Engineer: The target is an N-acetyltransferase domain-containing protein from Desulfovibrio.

Target sequence: MPDAQPSTFTVLAHIPGVRTLTEERLAELWFRLSDERLVESLFHDGGVRNVGEFIAFMESGKVYCYAVYLEGVAVAFTWLNNFAGRAAMIHFAVLAAGRGVKAEVGRFVVHFLLHGRDSGGNYCLDALYGLTPEPYAHVLRFIRRLGFRRMGSIPGAVVIRKMEDEPPRYVGGIVSVCTRESMEMLKR

Starting minibinder: MNYDQLVIVAVPNPDDPDEFGYIIILIDKDGNAEISKKDKYEVDIEKDEDNVVIAVTAKPKKKK

This is the structural model for those sequences.
């Protein structure tokens, strides 16, 4: 019984100072996210509602963005913000083309982000954290397979705003954290 | 050197099959590429007429 070959992923890293994704590619990613109805869950606070706001958000200097491709087709999109010390909030979307490799691409992204080193040889990050809106608690099962552990819940921590002219709704935020140690525990 | 593009390619790690290997590709504004692990991988970078990366393939080199 042969083992499955691991997928070869190509990551276009679009981070402050390195604009790997053209505006055209950023627009393509936006419309893929929109067509697949992922925008509402990813930008649930209503802060990014159209392609122009998406491009501005990714170009803000506060976001580290990574588009993941498999054989030339976008399969996942991830970004970091809300940096706190040596931790960052991670956001992750698997596109329809990536459905068959969801866990594999998730493990790759988390491993890649936690093992990056600066010029002094120190890890850039020690932790990735997620803040999951309570209505979307079902995603916790998936991210546990990536090495995330639930740390607790903060009442009212998440803003949900579907329309600009609607009042915001505040829901609980579930905090999950992934570290290199928690990833090592997955191997057991 | 100032770089316009950063591409990371995940490949099977020939020294540890349970881990990813990473090839780091940095491309400047003129299309010149610095590629890590060129001694272990044959890397082909497809770019458009503006030197924007379209696709990357990487295969282990045969032992010499």

Analyst: The structures are models, so every effect on binding is a prediction rather than a measurement.

Engineer: What does Q5N do to the starting design?

Analyst: The modelled interface deteriorates sharply. The binder's Gln5, in its first strand, rests against the target's Thr20, but with asparagine no reliable bound arrangement emerges. The amide is the same and the side chain one carbon shorter, so reach may matter. The starting design remains the reference, the design to beat.

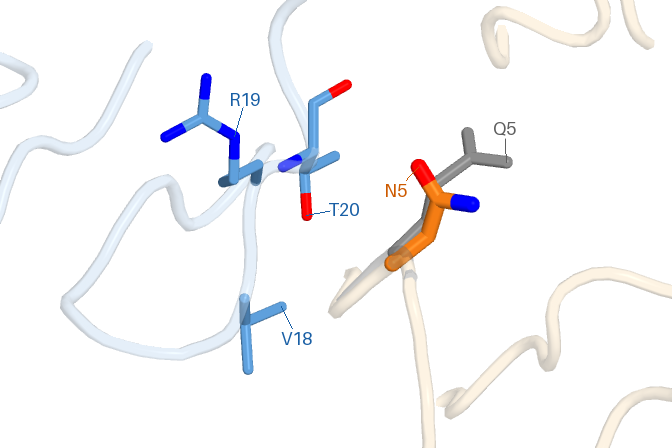
Q5N near the target's Val18, Arg19 and Thr20, with the old side chain gray, the new one orange and target residues blue. Each close-up shows one of several predicted models, with close polar atoms joined by dashes; some don't hold up in repeat predictions, and the text doesn't count them.

Engineer: And a larger replacement, Q5Y?

Analyst: It scores far below the reference. The binder again has no dependable placement, so there are no new contacts to read. A rigid aromatic ring may fit poorly where flexible glutamine meets the target's Thr20.

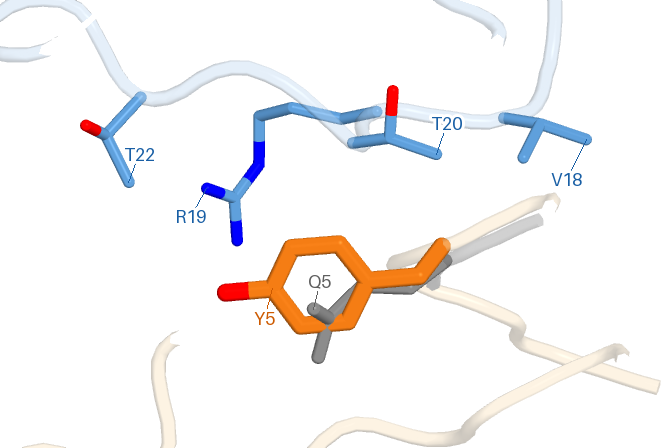
Q5Y with the target's Val18, Arg19, Thr20 and Thr22.

Engineer: How does V7S fare in the same strand?

Analyst: Predicted binding is much weaker. The binder's Val7 lies against the target's Leu12, while the serine variant finds no convincing position on the target. Serine offers little hydrophobic surface and favors strands less than valine, and either could contribute. Val7 stays.

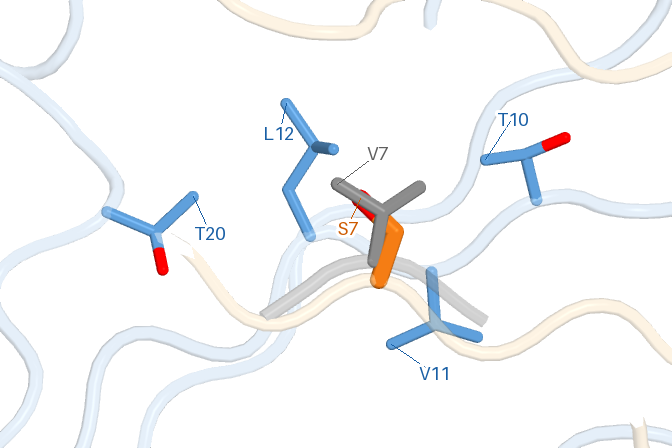
V7S beside the target's Thr10, Val11, Leu12 and Thr20.

Engineer: What about F20W, in the binder's second strand?

Analyst: The modelled interface improves. Phe20 contacts the target's Phe108, whereas tryptophan also reaches Arg107 and His111 on that helix. The broader ring probably covers this surface more fully, outweighing a lost contact between the binder's Val56 and the target's Thr10. The Trp20 design becomes the reference.

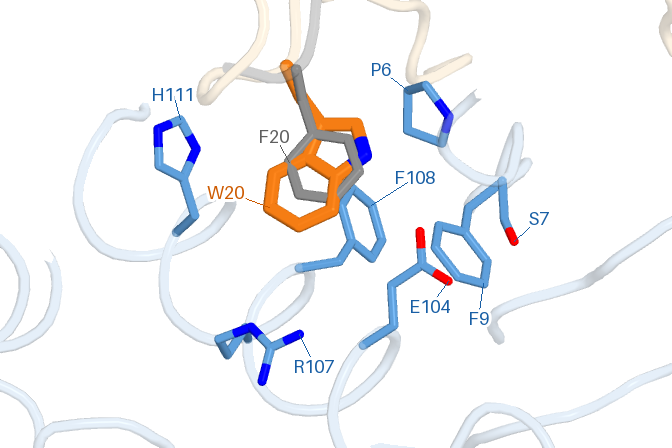
F20W among target residues including Phe9, Arg107, Phe108 and His111.

Engineer: With Trp20 in place, what follows from A10M?

Analyst: The predicted effect is negative. The binder's Ala10, in the first strand, forms a backbone hydrogen bond with the target's Phe9 and nestles against both Phe9 and Phe108. Methionine keeps the bond and the Phe108 contact but loses the packing against Phe9. The space seems better suited to a small side chain, and alanine is retained.

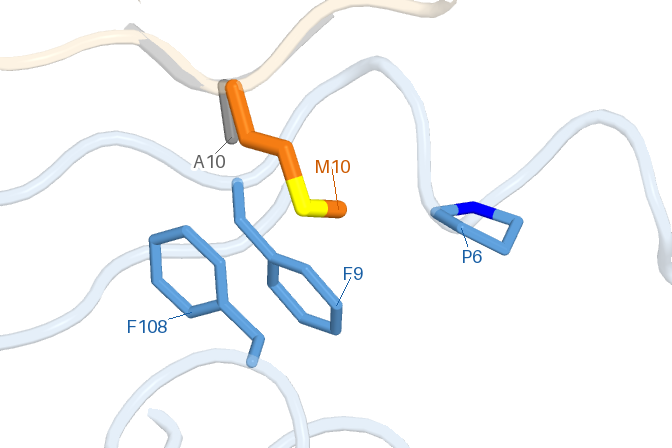
A10M next to the target's Pro6, Phe9 and Phe108.

Engineer: What happens in a round with Q5E?

Analyst: It is expected to hurt badly. The binder's Gln5 touches the target's Thr20, but the glutamate variant cannot be placed with any certainty. Glutamate is nearly the same shape, so length alone is not enough. Its negative charge or its lack of a side-chain hydrogen bond donor may be responsible.

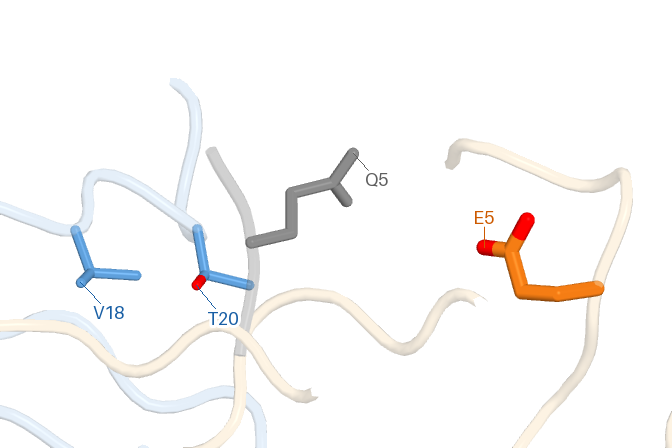
Q5E, laid onto the earlier design's pose, near the target's Val18 and Thr20.

Engineer: And a hydrophobic replacement there, Q5I?

Analyst: It scores below the reference, though less drastically than the other replacements here. Isoleucine still contacts the target's Thr20. Elsewhere, the binder's Asp4 loses its backbone hydrogen bond with the target's Arg19, and the binder's Val52 comes away from the target's Thr22. Touching Thr20 is apparently insufficient, and Gln5 stays.

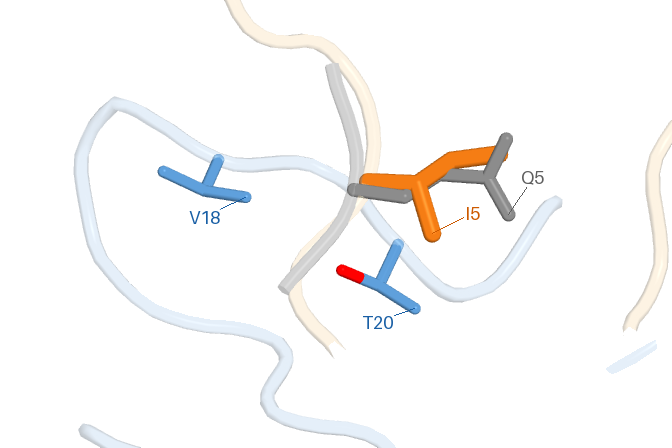
Q5I alongside the target's Val18 and Thr20.

Engineer: What does V52R do in its binder loop?

Analyst: Predicted binding is stronger. Arginine preserves valine's contact with the target's Thr22 and adds hydrogen bonds to the backbone of the target's Arg19 and Thr20. Its long side chain ends in donors suited to exposed carbonyls, which plausibly compensates for the binder's Asp4 losing its backbone bond to Arg19. Arg52 joins Trp20 in the reference.

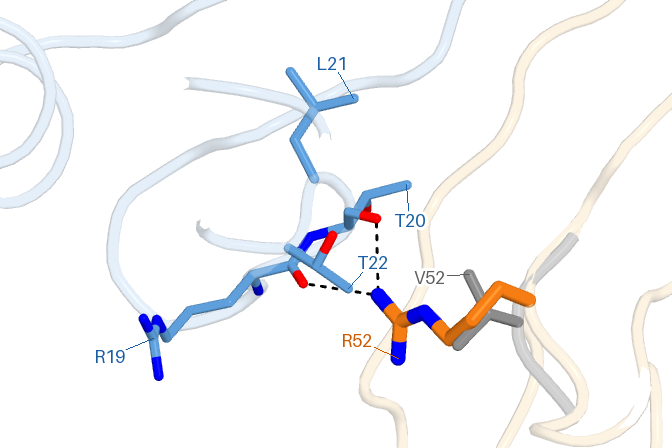
V52R by the target's Arg19, Thr20, Leu21 and Thr22.

Engineer: What if both positions change together, as W20M/R52L?

Analyst: The predicted effect is about neutral. By now the binder's Trp20 contacts the target's Pro6, Arg107, Phe108 and His111 and hydrogen bonds to the Ser7 backbone, while methionine only grazes Pro6 and Ser7. Leu52 gives up arginine's hydrogen bonds but lies against the target's Thr22 and Arg25. The binder's Glu19 and Tyr22 also lose their bonds to the target's His111.

In exchange, the binder's Tyr3 meets the target's Val18, and the binder's Asp4 regains its bond to the target's Arg19. Gains may offset losses, but neither replacement can be judged separately. The reference keeps Trp20 and Arg52.

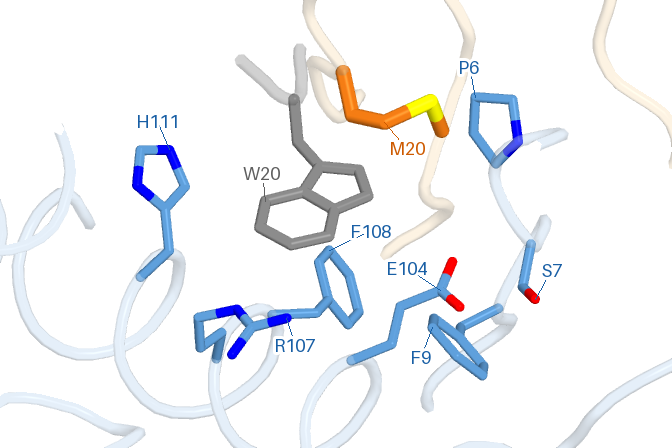
W20M amid target residues including Pro6, Ser7, Arg107, Phe108 and His111.

Engineer: How does Y22E compare, in the second strand?

Analyst: It scores about level with the reference. The binder's Tyr22 lies against the target's Phe108, His111 and Phe112, hydrogen bonding to His111 and the Phe112 backbone. Glutamate retains only the His111 bond and the Phe112 packing, and the binder's Trp20 loses its bond to the target's Ser7. The retained contacts may be the useful ones. Tyr22 stays, although its ring appears dispensable.

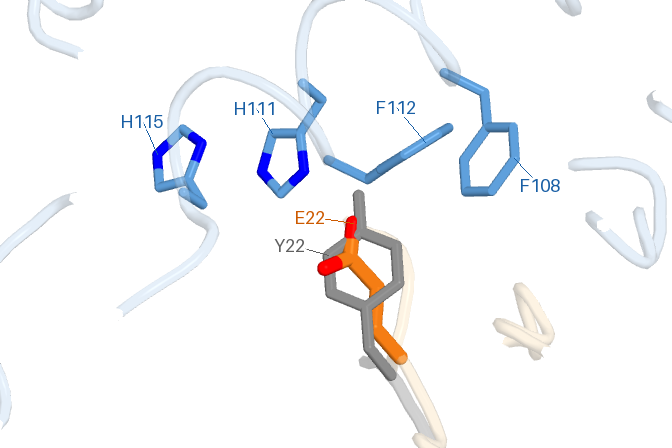
Y22E facing the target's Phe108, His111, Phe112 and His115.

Engineer: What comes of E19N/G21V?

Analyst: The pair is expected to help. In a binder loop, Asn19 keeps glutamate's hydrogen bond to the target's His111, while shedding both a salt bridge with the target's Lys187 and an unfavorable closeness to its Glu184. Position 21, in the binder's second strand, has no persistent target contact as glycine or valine.

The binder's Pro12 now settles against the target's Pro6, Ser7 and Thr8, while the binder's Tyr22 leaves the target's Phe108. This round alone cannot assign the credit, and both replacements enter the reference.

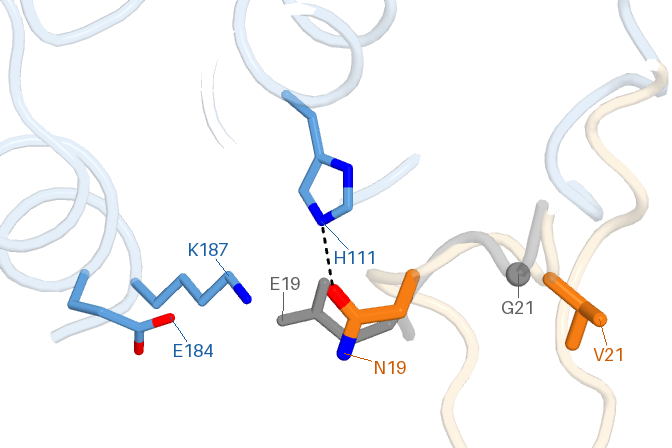
E19N/G21V, shown with the target's His111, Glu184 and Lys187.

Engineer: What does N19E show, with Val21 left in place?

Analyst: Predicted binding is essentially unchanged. Glutamate keeps the bond to the target's His111 and restores both the attraction to Lys187 and the proximity to Glu184. The binder's Asp16 and Asp18 gain salt bridges to the target's Lys187 and Arg107 respectively, and the binder's Tyr22 returns to Phe108, all without net benefit.

Since undoing E19N costs so little, G21V probably accounts for the previous gain. Valine favors strands far more than glycine does and may steady the binder's sheet. The reference keeps Asn19 and Val21.

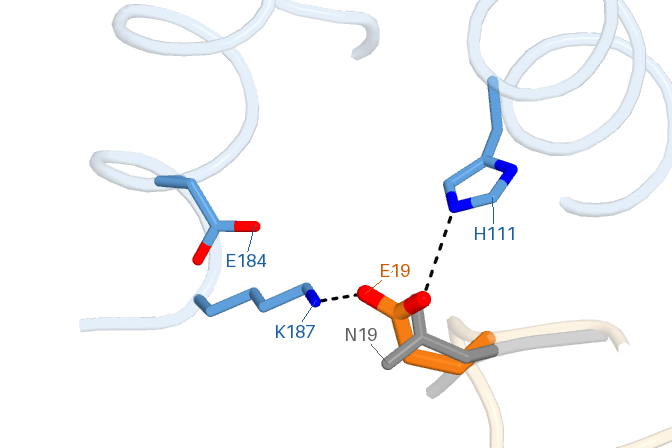
N19E near the target's His111, Glu184 and Lys187.

Engineer: And P60L, in the binder's fifth strand?

Analyst: The modelled interface holds steady. Neither proline nor leucine makes lasting contact with the target, which fits the lack of effect. Pro60 remains.

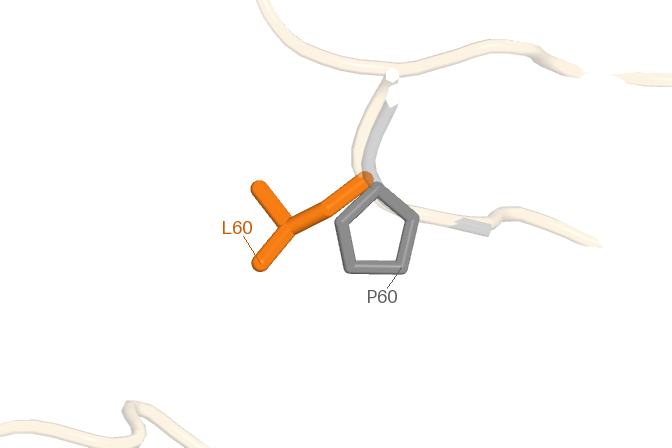
P60L, with no target residue close enough to be drawn.

Engineer: What about I54T in that strand?

Analyst: It is expected neither to help nor to hurt. The binder's Ile54 only brushes the target's Arg25, and threonine has no consistent contact. So marginal a touch seems to contribute little, and the reference is unchanged.

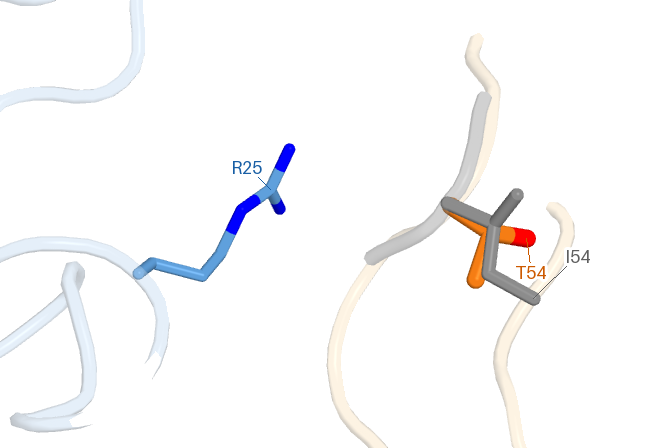
I54T near the target's Arg25.

Engineer: How does V7I do?

Analyst: It scores roughly the same as the reference. Isoleucine sits against the target's Leu12 just as valine does. Both are branched, hydrophobic strand formers, so together with the serine result this suggests that side-chain character matters more here than an extra carbon. Val7 is kept.

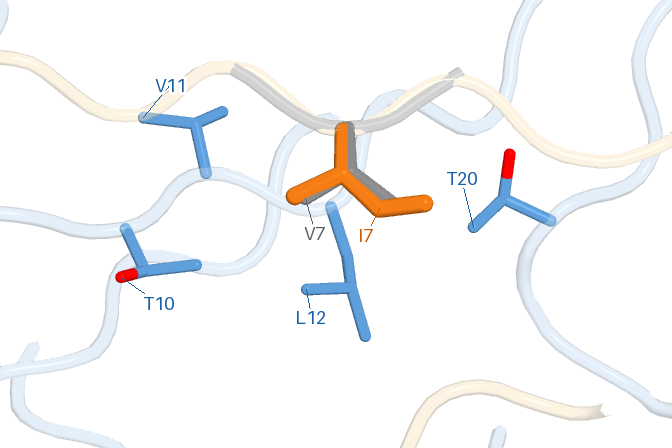
V7I with the target's Thr10, Val11, Leu12 and Thr20.

Engineer: And A10H?

Analyst: The predicted effect is strongly negative. Histidine keeps alanine's backbone bond to the target's Phe9 and its contact with Phe108, and adds a hydrogen bond to the target's Ser7 backbone. The binder's Tyr22 also regains Phe108. However, the binder's Pro12 loses the target's Ser7 and Thr8, and the binder's Asn19 loses its bond to His111. As with methionine, extra bulk seems to disturb the surrounding fit, so Ala10 stays.

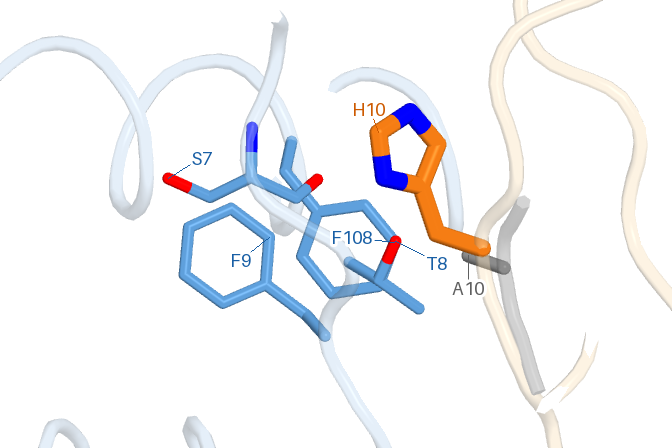
A10H beside the target's Ser7, Thr8, Phe9 and Phe108.

Engineer: Which design comes out best overall?

Analyst: The one carrying E19N/F20W/G21V/V52R. It scores far above the start, and its interface is predicted with confidence.

Final sequence: MNYDQLVIVAVPNPDDPDNWVYIIILIDKDGNAEISKKDKYEVDIEKDEDNRVIAVTAKPKKKK

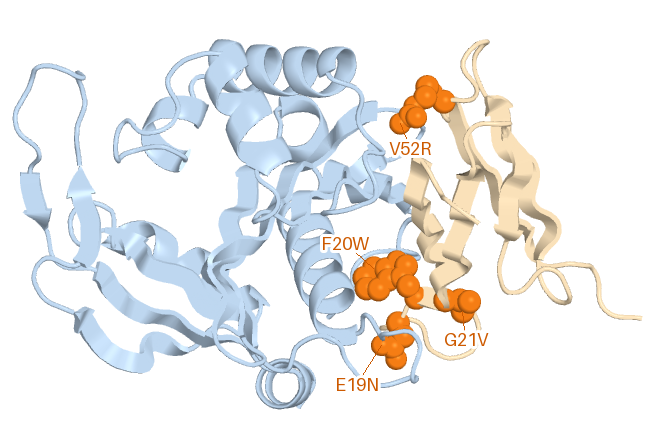
The whole final complex, with the target pale blue, the binder pale orange and side chains that differ from the start as orange spheres.

Engineer: So what does this target want from a binder?

Analyst: The predictions favor a strand that pairs with the target's own, joining the backbones of binder Leu6, Ile8 and Ala10 to target Ala13, Val11 and Phe9. Along it, they prefer glutamine at binder position 5 against the target's Thr20, valine or isoleucine at 7 against its Leu12, and small alanine at 10 beside its Phe108.

On the target's helix, they favor a broad aromatic, the binder's Trp20, over Phe108 and His111. Binder positions 19 and 22 hydrogen bond to His111, and each tolerates glutamate. Valine at binder position 21 appears to help indirectly, and arginine at 52 suits the backbone of the target's Arg19 and Thr20, although the level W20M/R52L result suggests that other solutions exist.

The predictions argue against asparagine, tyrosine, glutamate or isoleucine at binder position 5, serine at 7 and bulky side chains at 10. They show no gain from the replacements at 54 and 60, and suggest that added salt bridges or hydrogen bonds are no guarantee of a better fit.